A binder at this site had to satisfy several kinds of chemistry at once: a strand whose backbone offered hydrogen bonds, aromatic and aliphatic side chains that could be shielded from water, and loops and helices carrying both positive and negative charges. The target was an SCP domain-containing protein from Nothobranchius, possibly just one domain of it.

Target sequence: MTKLIMLGFEFLDTHNKYRSMHNAGPLRYNDGMCAKAQEWAEHLLQIQRLQHSGTDDGENVFYLTESSSAVKQPRFTVDSWYSEIKDYDFSSPRFQRGTGHFTQVVWKETTELGVGVASRNGMTFVVGQYRPAGNINNHGYFDKNVSRKGNISASFTGC

The starting design, a 72-residue minibinder: MKKIEVTEKEARELLKKLKKSEDVKIIGILGTKYQDGDDFPVSVIFKDGEILKIFLKDGSSIPVSLVKEEEQ

Here is the predicted structure of the unmutated complex.
């Protein structure tokens, strides 16, 4: 078992921890999605720009400069995405600017995850891809897919 | 958490100060895909856990060069 495999496991595990808090089922890795996410992360590193790929999947991207050990941990990336929960108004479910990373992380209908990570010279690009795509702003989708935090984690873990 | 909208010039000046701050843990750029476009805020995460998000007024992403640590 290498550090690469452990990093990939932590990324998935952190998603599934947050998803369980929001009554969303666990994600699983899809190898093809990971290959595409990795290809895109390497592209972003080469051009040194954040850009979404042309995928039809949902997509979260993250860039940061490495200045501490916290940057090297996949949990930090997912925590950063999830932190947008503080701005999401659950009483008015819809797209809300600055919350879309959180809503994609916990999007109930998403079942598969791909991750790519590329680093060089203290620069790190992370690409997460999600299938089916979340963040669909049609009427009823956010209400259906983004739940408040719950207290029933035991029933969730019984899946 | 605070959200601000600024011009690119204002973001450049603010990020220059924040890169030097001992209170700042990490500066990163986030982007998520949604139906009506992209949003690429800079997140500044402070050592006490507070978060500042910086958006450009024109909706464009902040260049990686403004966030990157430079040797000059």
């Amino acid at each position: 078992m290498t550090k690469l495999i452990m990093l990939g496991f932590e990324f998935l595990d952190t998603h599934n921890k947050y998803r369980s808090m929001h009554n969303a089922g666990p994600l699983r890795y899809n190898d093809g999605m990971c290959a595409k996410a990795q290809e895109w992360a390497e592209h972003l590193l080469q051009i040194q720009r954040l850009q979404h790929s042309g995928t039809d999947d949902g997509e979260n991207v993250f860039y940061l400069t490495e200045s501490s050990s916290a940057v090297k941990q996949p949990r930090f990336t997912v925590d950063s995405w999830y932190s947008e929960i503080k701005d999401y108004d659950f009483s008015s479910p819809r797209f809300q600017r600055g919350t879309g990373h959180f809503t994609q992380v916990v999007w109930k209908e998403t079942t598969e995850l791909g991750v790519g990570v590329a680093s060089r010279n203290g620069m790190t690009f992370v690409v997460g891809q999600y299938r089916p795509a979340g963040n669909i702003n049609n009427h009823g989708y956010f209400d259906k897919n983004v739940s408040r935090k719950g207290n029933i984690s035991a029933s969730f873990t019984g899946c | 958490m605070k959200k601000i909208e600024v011009t690119e010039k204002e973001a450049r000046e603010l990020l220059k100060k924040l890169k030097k701050s001992e209170d700042v843990k990490i500066i990163g750029i986030l982007g998520t895909k949604y139906q009506d476009g992209d949003d690429f805020p800079v997140s500044v995460i402070f050592k006490d856990g507070e978060i500042l998000k910086i958006f450009l007024k024109d909706g464009s992403s902040i260049p990686v060069s403004l966030v990157k640590e430079e040797e000059q």

All structures and binding effects here were computed rather than measured, and may be mistaken.

In the starting model, the binder's second strand paired with the target's backbone, binder I29 with target Y63 and binder G31 with target V61. Binder E5 and D39 formed salt bridges with target R97, and binder K53 with target E84. Each mutant was built on and compared with the baseline, the best design up to that point.

Q35K was expected to leave binding as it was. Binder Q35, in a loop, only grazed the target stretch from N135 to N138, so there may have been little to lose. The mutant's pose was uncertain, and the starting design remained the baseline.

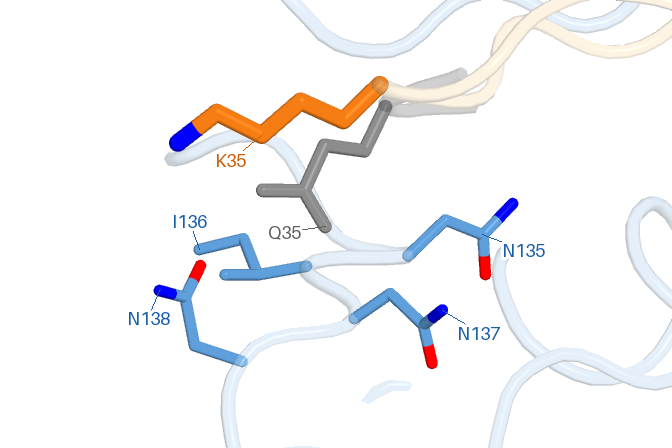
Q35K beside target N135 to N138, with the old side chain in gray, the new one in orange and target residues in blue. Dashes in these pictures mark polar contacts in a single prediction; the text counts only contacts that most of the models share.

Taken on its own, V67M appeared binding-neutral in the prediction. The binder's loop valine had rested against target Y63. The methionine could not be placed reliably and was not kept.

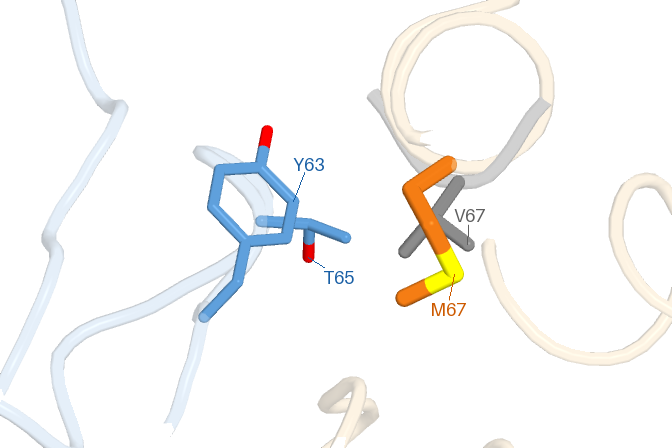
V67M with target Y63 and T65.

Once G31V+T32L was introduced, the design became a weaker predicted binder. Both residues sat in the second strand, where G31 hydrogen-bonded to target V61 and H101, and T32 to target H52, N60, G100 and H101. Added bulk and the loss of threonine's hydroxyl could each have disturbed this network, but no dependable pose emerged to show how.

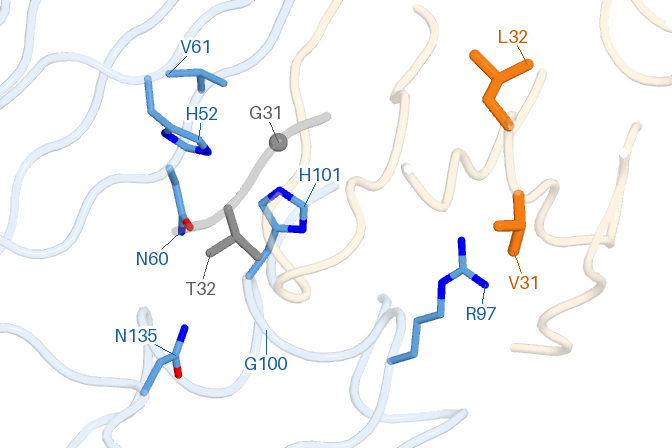
G31V+T32L laid onto the baseline's pose, among target H52, N60, V61, G100 and H101.

D36F was expected to weaken binding. This binder loop aspartate had no stable contact with the target, and the mutant's placement was uncertain, so the contacts did not explain the loss.

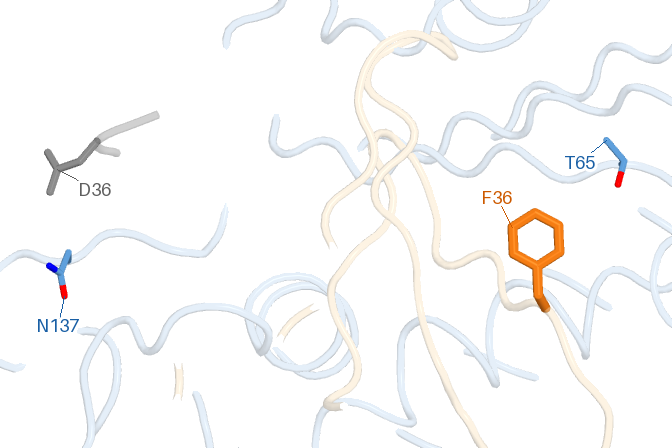
D36F laid onto the baseline's pose, with target T65 and N137.

By itself, Y34S appeared neutral for predicted binding. At the end of the binder's second strand, serine touched target F95 as tyrosine had, and binder D36 gained a hydrogen bond to target N137. The ring seemed dispensable in this background, though the baseline kept it.

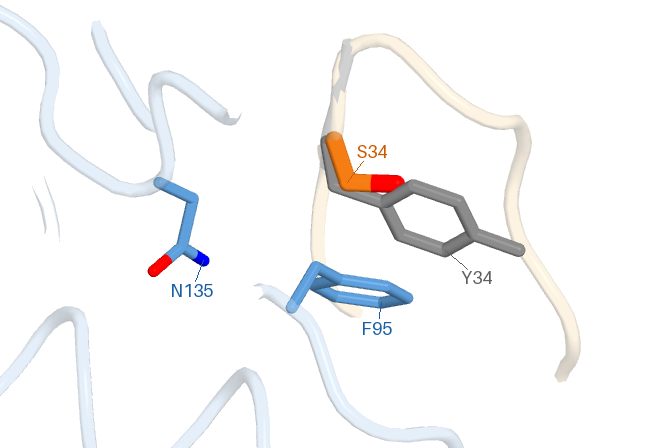
Y34S with target F95 and N135.

With I26K+K53R in place, the design became a much tighter predicted binder and the new baseline. In the second strand, K26 kept isoleucine's contact with target F76 but not with V71. In the fourth, R53 preserved the salt bridge to target E84 and added a hydrogen bond to S83, plausibly because arginine's broad guanidinium group can serve neighboring partners. Binder K33, F40 and P41 also gained contacts. Neither substitution was tested alone, so the credit could not be divided.

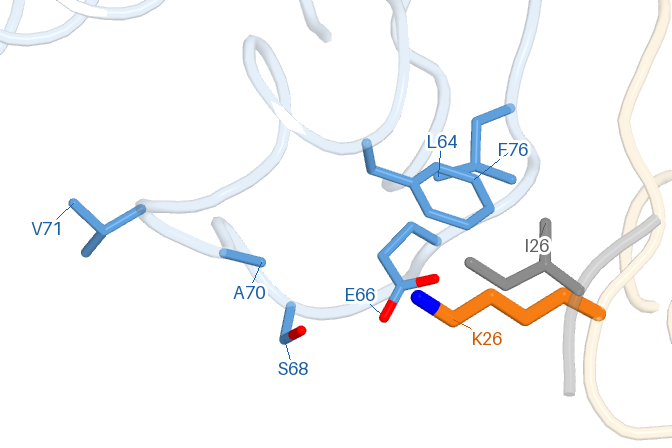
I26K with target L64, E66, V71 and F76.

D39E+P41L+K68L was expected to improve binding, and all three were carried forward. In the third strand, the longer E39 retained the salt bridge to target R97 and also reached the backbone of G98. L41 only brushed target H101, where proline had packed, while loop residue L68 met target M123 as lysine had. Glutamate's reach was one possible reason, but contacts shifted elsewhere too, and the gain belonged to the set.

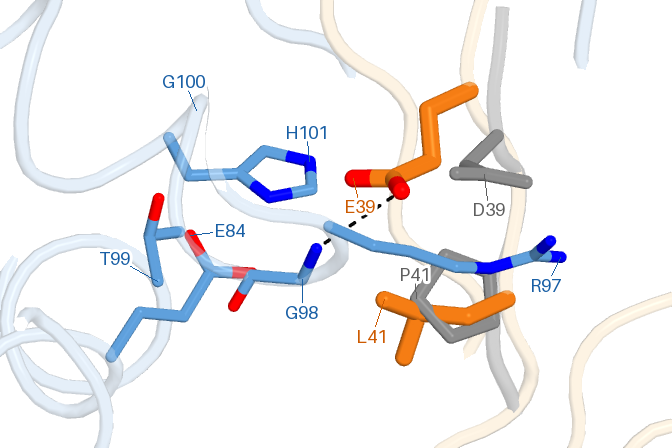
D39E and P41L with target E84, R97, G98 and H101.

Taken alone, K26W appeared to make no difference to computed binding. Tryptophan kept the contact with target F76 and spread onto F62 and L64, a reminder that extra contacts need not bring a benefit. Lysine stayed.

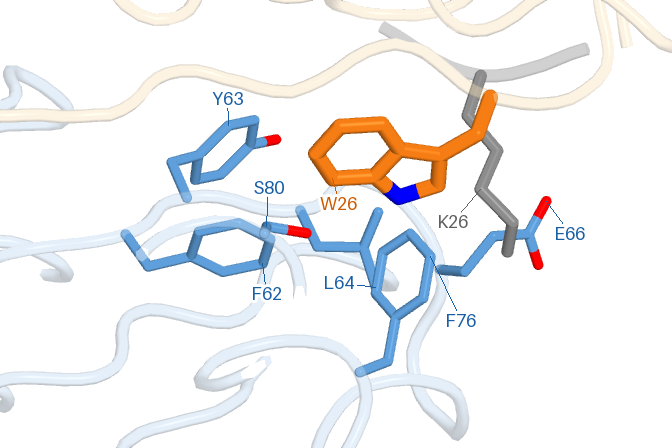
K26W with target F62, L64, E66 and F76.

Once G31I was introduced, predicted binding became far weaker. Isoleucine preserved glycine's backbone hydrogen bonds and added packing against target L50, Q51, H52 and V61, but neighboring binder T32 lost its bond to the target G100 backbone. A branched side chain may have crowded a place where the strand needed to lie close.

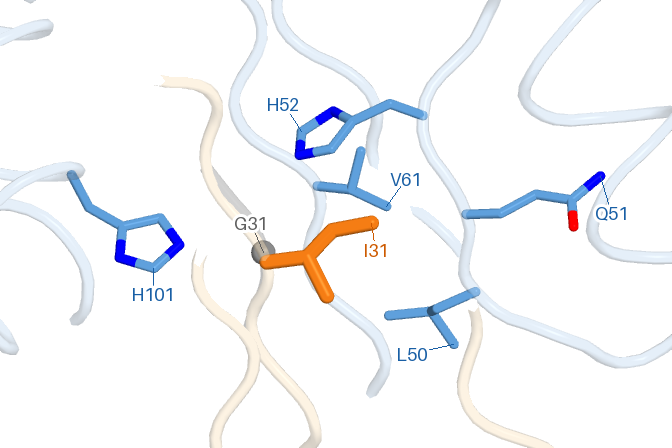
G31I among target L50, Q51, H52, V61 and H101.

F55W was expected to weaken binding. Both rings lay against target R97 and G98 from the binder's fourth strand. The larger indole may have fitted less well, although the unchanged contacts offered no explanation.

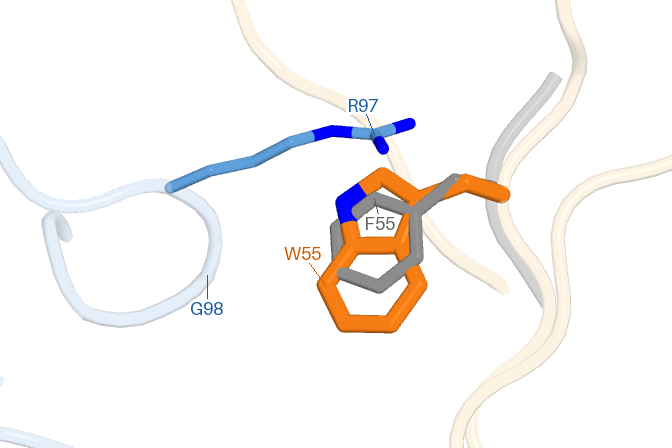
F55W with target R97 and G98.

On its own, Y34E appeared to disfavor binding strongly in the model. In this baseline, binder Y34 packed against target F95, G100 and N135 and hydrogen-bonded to the G100 backbone; glutamate kept only the F95 contact. Since serine had been tolerated earlier, losing the ring was probably not the whole story. A charge beside F95 may have been costly, or tyrosine may have mattered more in this background.

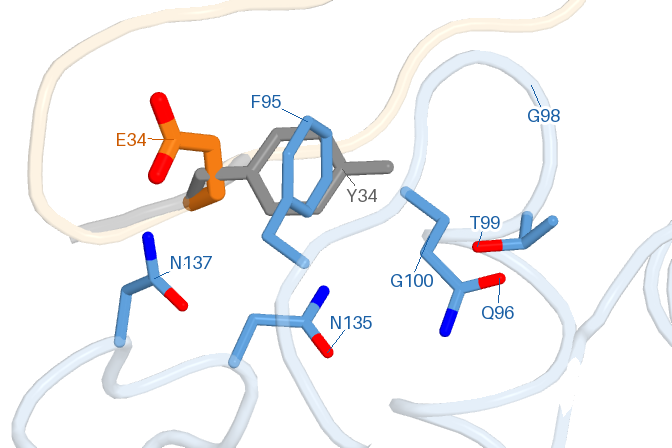
Y34E with target F95, G100 and N135.

After T32L+P63Y was introduced, the design became a far weaker predicted binder. Leucine touched target F95 but lacked threonine's hydrogen bonds to N60, G100 and H101, and binder Y34 also lost its hold on target G100. Loop residue Y63 leaned on target R49 as proline had. The broken polar network was the likelier cause, though T32L was never isolated.

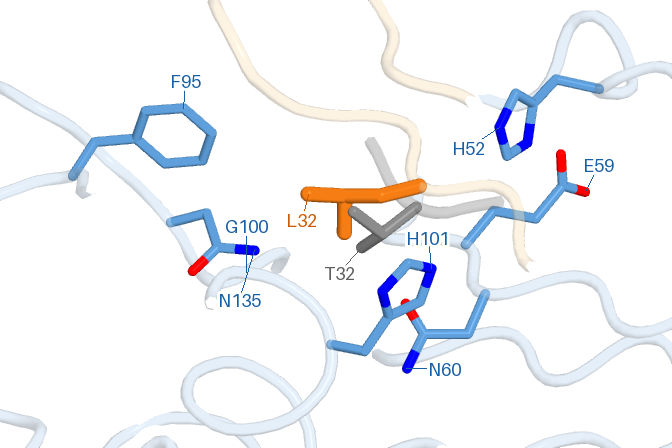
T32L among target H52, N60, F95, G100 and H101.

K26R+I27H+I62E was expected to weaken binding severely. Binder K26 had touched target F76, while its strand neighbor I27 and loop residue I62 had made backbone hydrogen bonds with target T65 and L50, respectively. Polar replacements for the isoleucines might have unsettled those segments, but without a trustworthy pose this remained conjecture.

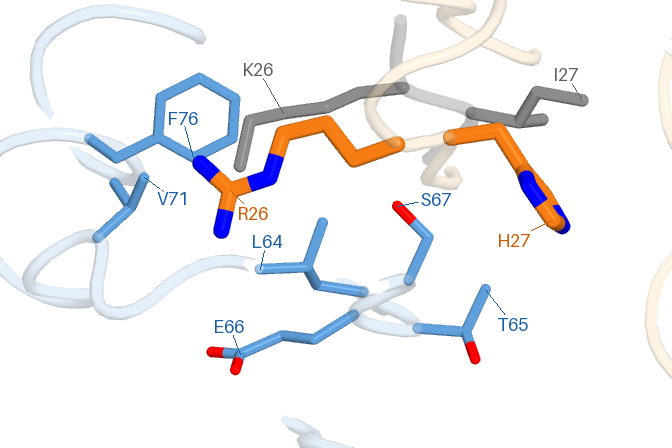
K26R and I27H with target L64, T65, E66 and F76.

Taken together, G31M+F55Y+I62M appeared strongly unfavorable for predicted binding. The original residues had supplied backbone pairing with target V61, packing against R97 and G98, and a backbone bond to L50, respectively. The mutant could not be positioned with confidence. Crowding at binder position 31 would fit the earlier mutants, but the other substitutions could have contributed.

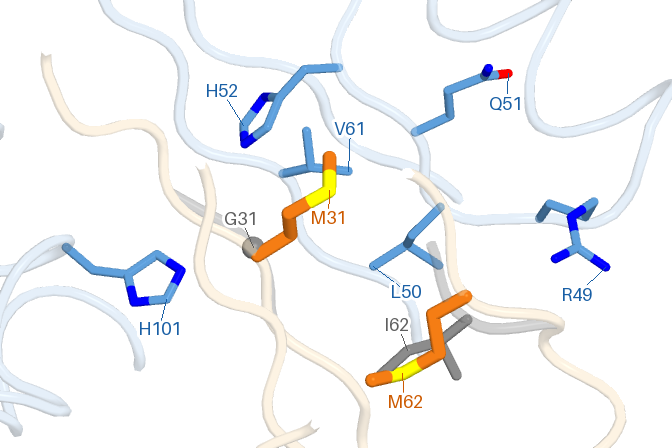
G31M and I62M with target R49, L50, H52, V61 and H101.

Once Y34M+R53M was introduced, modelled binding became weaker. Binder M34 still touched target F95 and N135 but no longer G100. Binder M53 gave up both the salt bridge to target E84 and the hydrogen bond to S83. Methionine could replace neither a hydroxyl nor a positive charge, and either loss may have mattered.

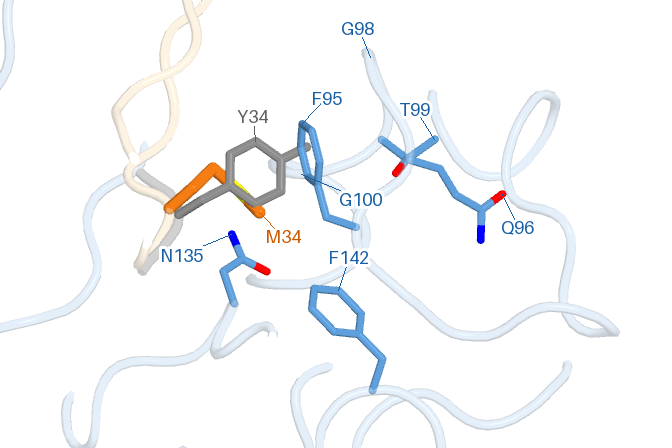
Y34M with target F95, G100 and N135.

G28I was expected to improve binding greatly, and it joined the baseline. This second-strand glycine had scarcely reached target Y63 and L64, whereas isoleucine packed against F62, L64 and F76. The gain belonged to a single substitution, which probably filled a hydrophobic gap. Binder L30 lost contact with target S80 and W81, as it had with G31I, suggesting that those contacts decided neither outcome.

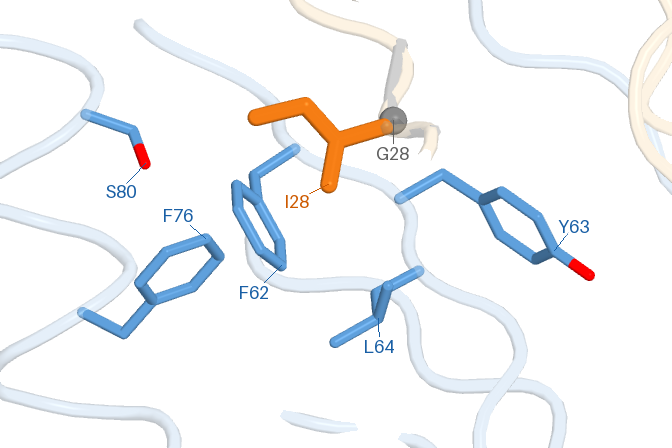
G28I with target F62, Y63, L64, F76 and S80.

As a pair, L56I+V67I appeared to disfavor predicted binding and was not kept. Fourth-strand position 56 lost a faint contact with target R97, while I67 met target Y63 as valine had. Binder M1, K3 and R53 lost hydrogen bonds, though S61 gained one, so any explanation was indirect and uncertain.

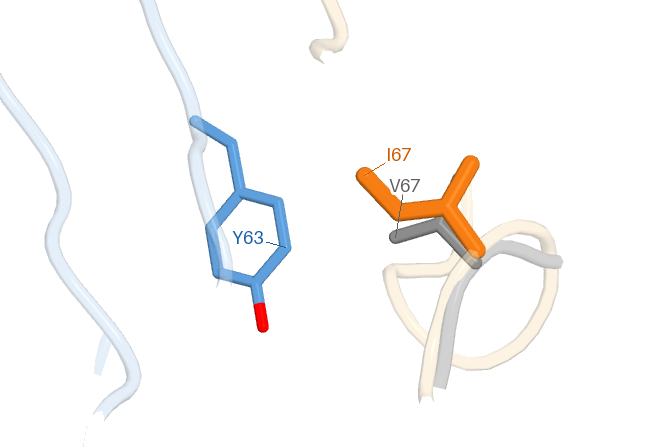
V67I with target Y63.

The best design overall carried I26K+G28I+D39E+P41L+K53R+K68L. It was predicted to bind far better than the start, with a confidently modelled interface.

Final sequence: MKKIEVTEKEARELLKKLKKSEDVKKIIILGTKYQDGDEFLVSVIFKDGEILRIFLKDGSSIPVSLVLEEEQ

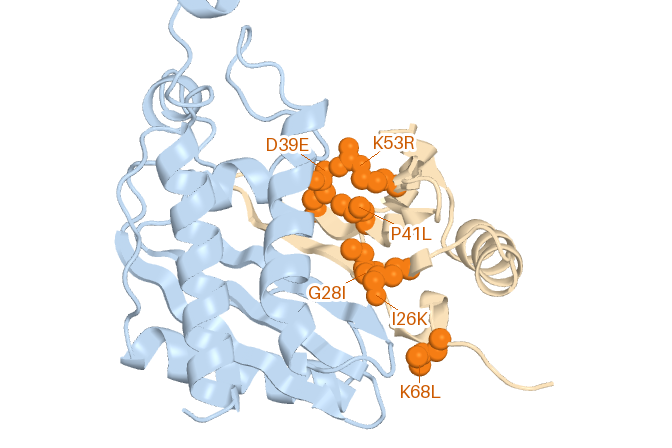
The final complex, with the target in pale blue, the binder in pale orange and side chains that differ from the start as orange spheres.

The predictions favored a binder whose second strand paired closely with the target backbone, with each side chain sized to its surroundings. Its two glycines taught opposite lessons: position 28 benefited from a branched hydrophobic residue against target F62, L64 and F76, whereas every mutant that enlarged position 31 fared worse. The favored design kept threonine at 32 for hydrogen bonds around target N60, G100 and H101, and tyrosine at 34 beside target F95.

Around that strand, the predictions favored complementary charges, with binder E39 at target R97 and binder R53 at target E84, although both arrived alongside other substitutions. Phenylalanine was preferred to tryptophan at binder position 55, and extra aromatic bulk at 26 brought nothing. The changes to avoid were bulk at 31, a negative charge at 34, phenylalanine at 36 and, less certainly, nonpolar replacements at 32 and 53.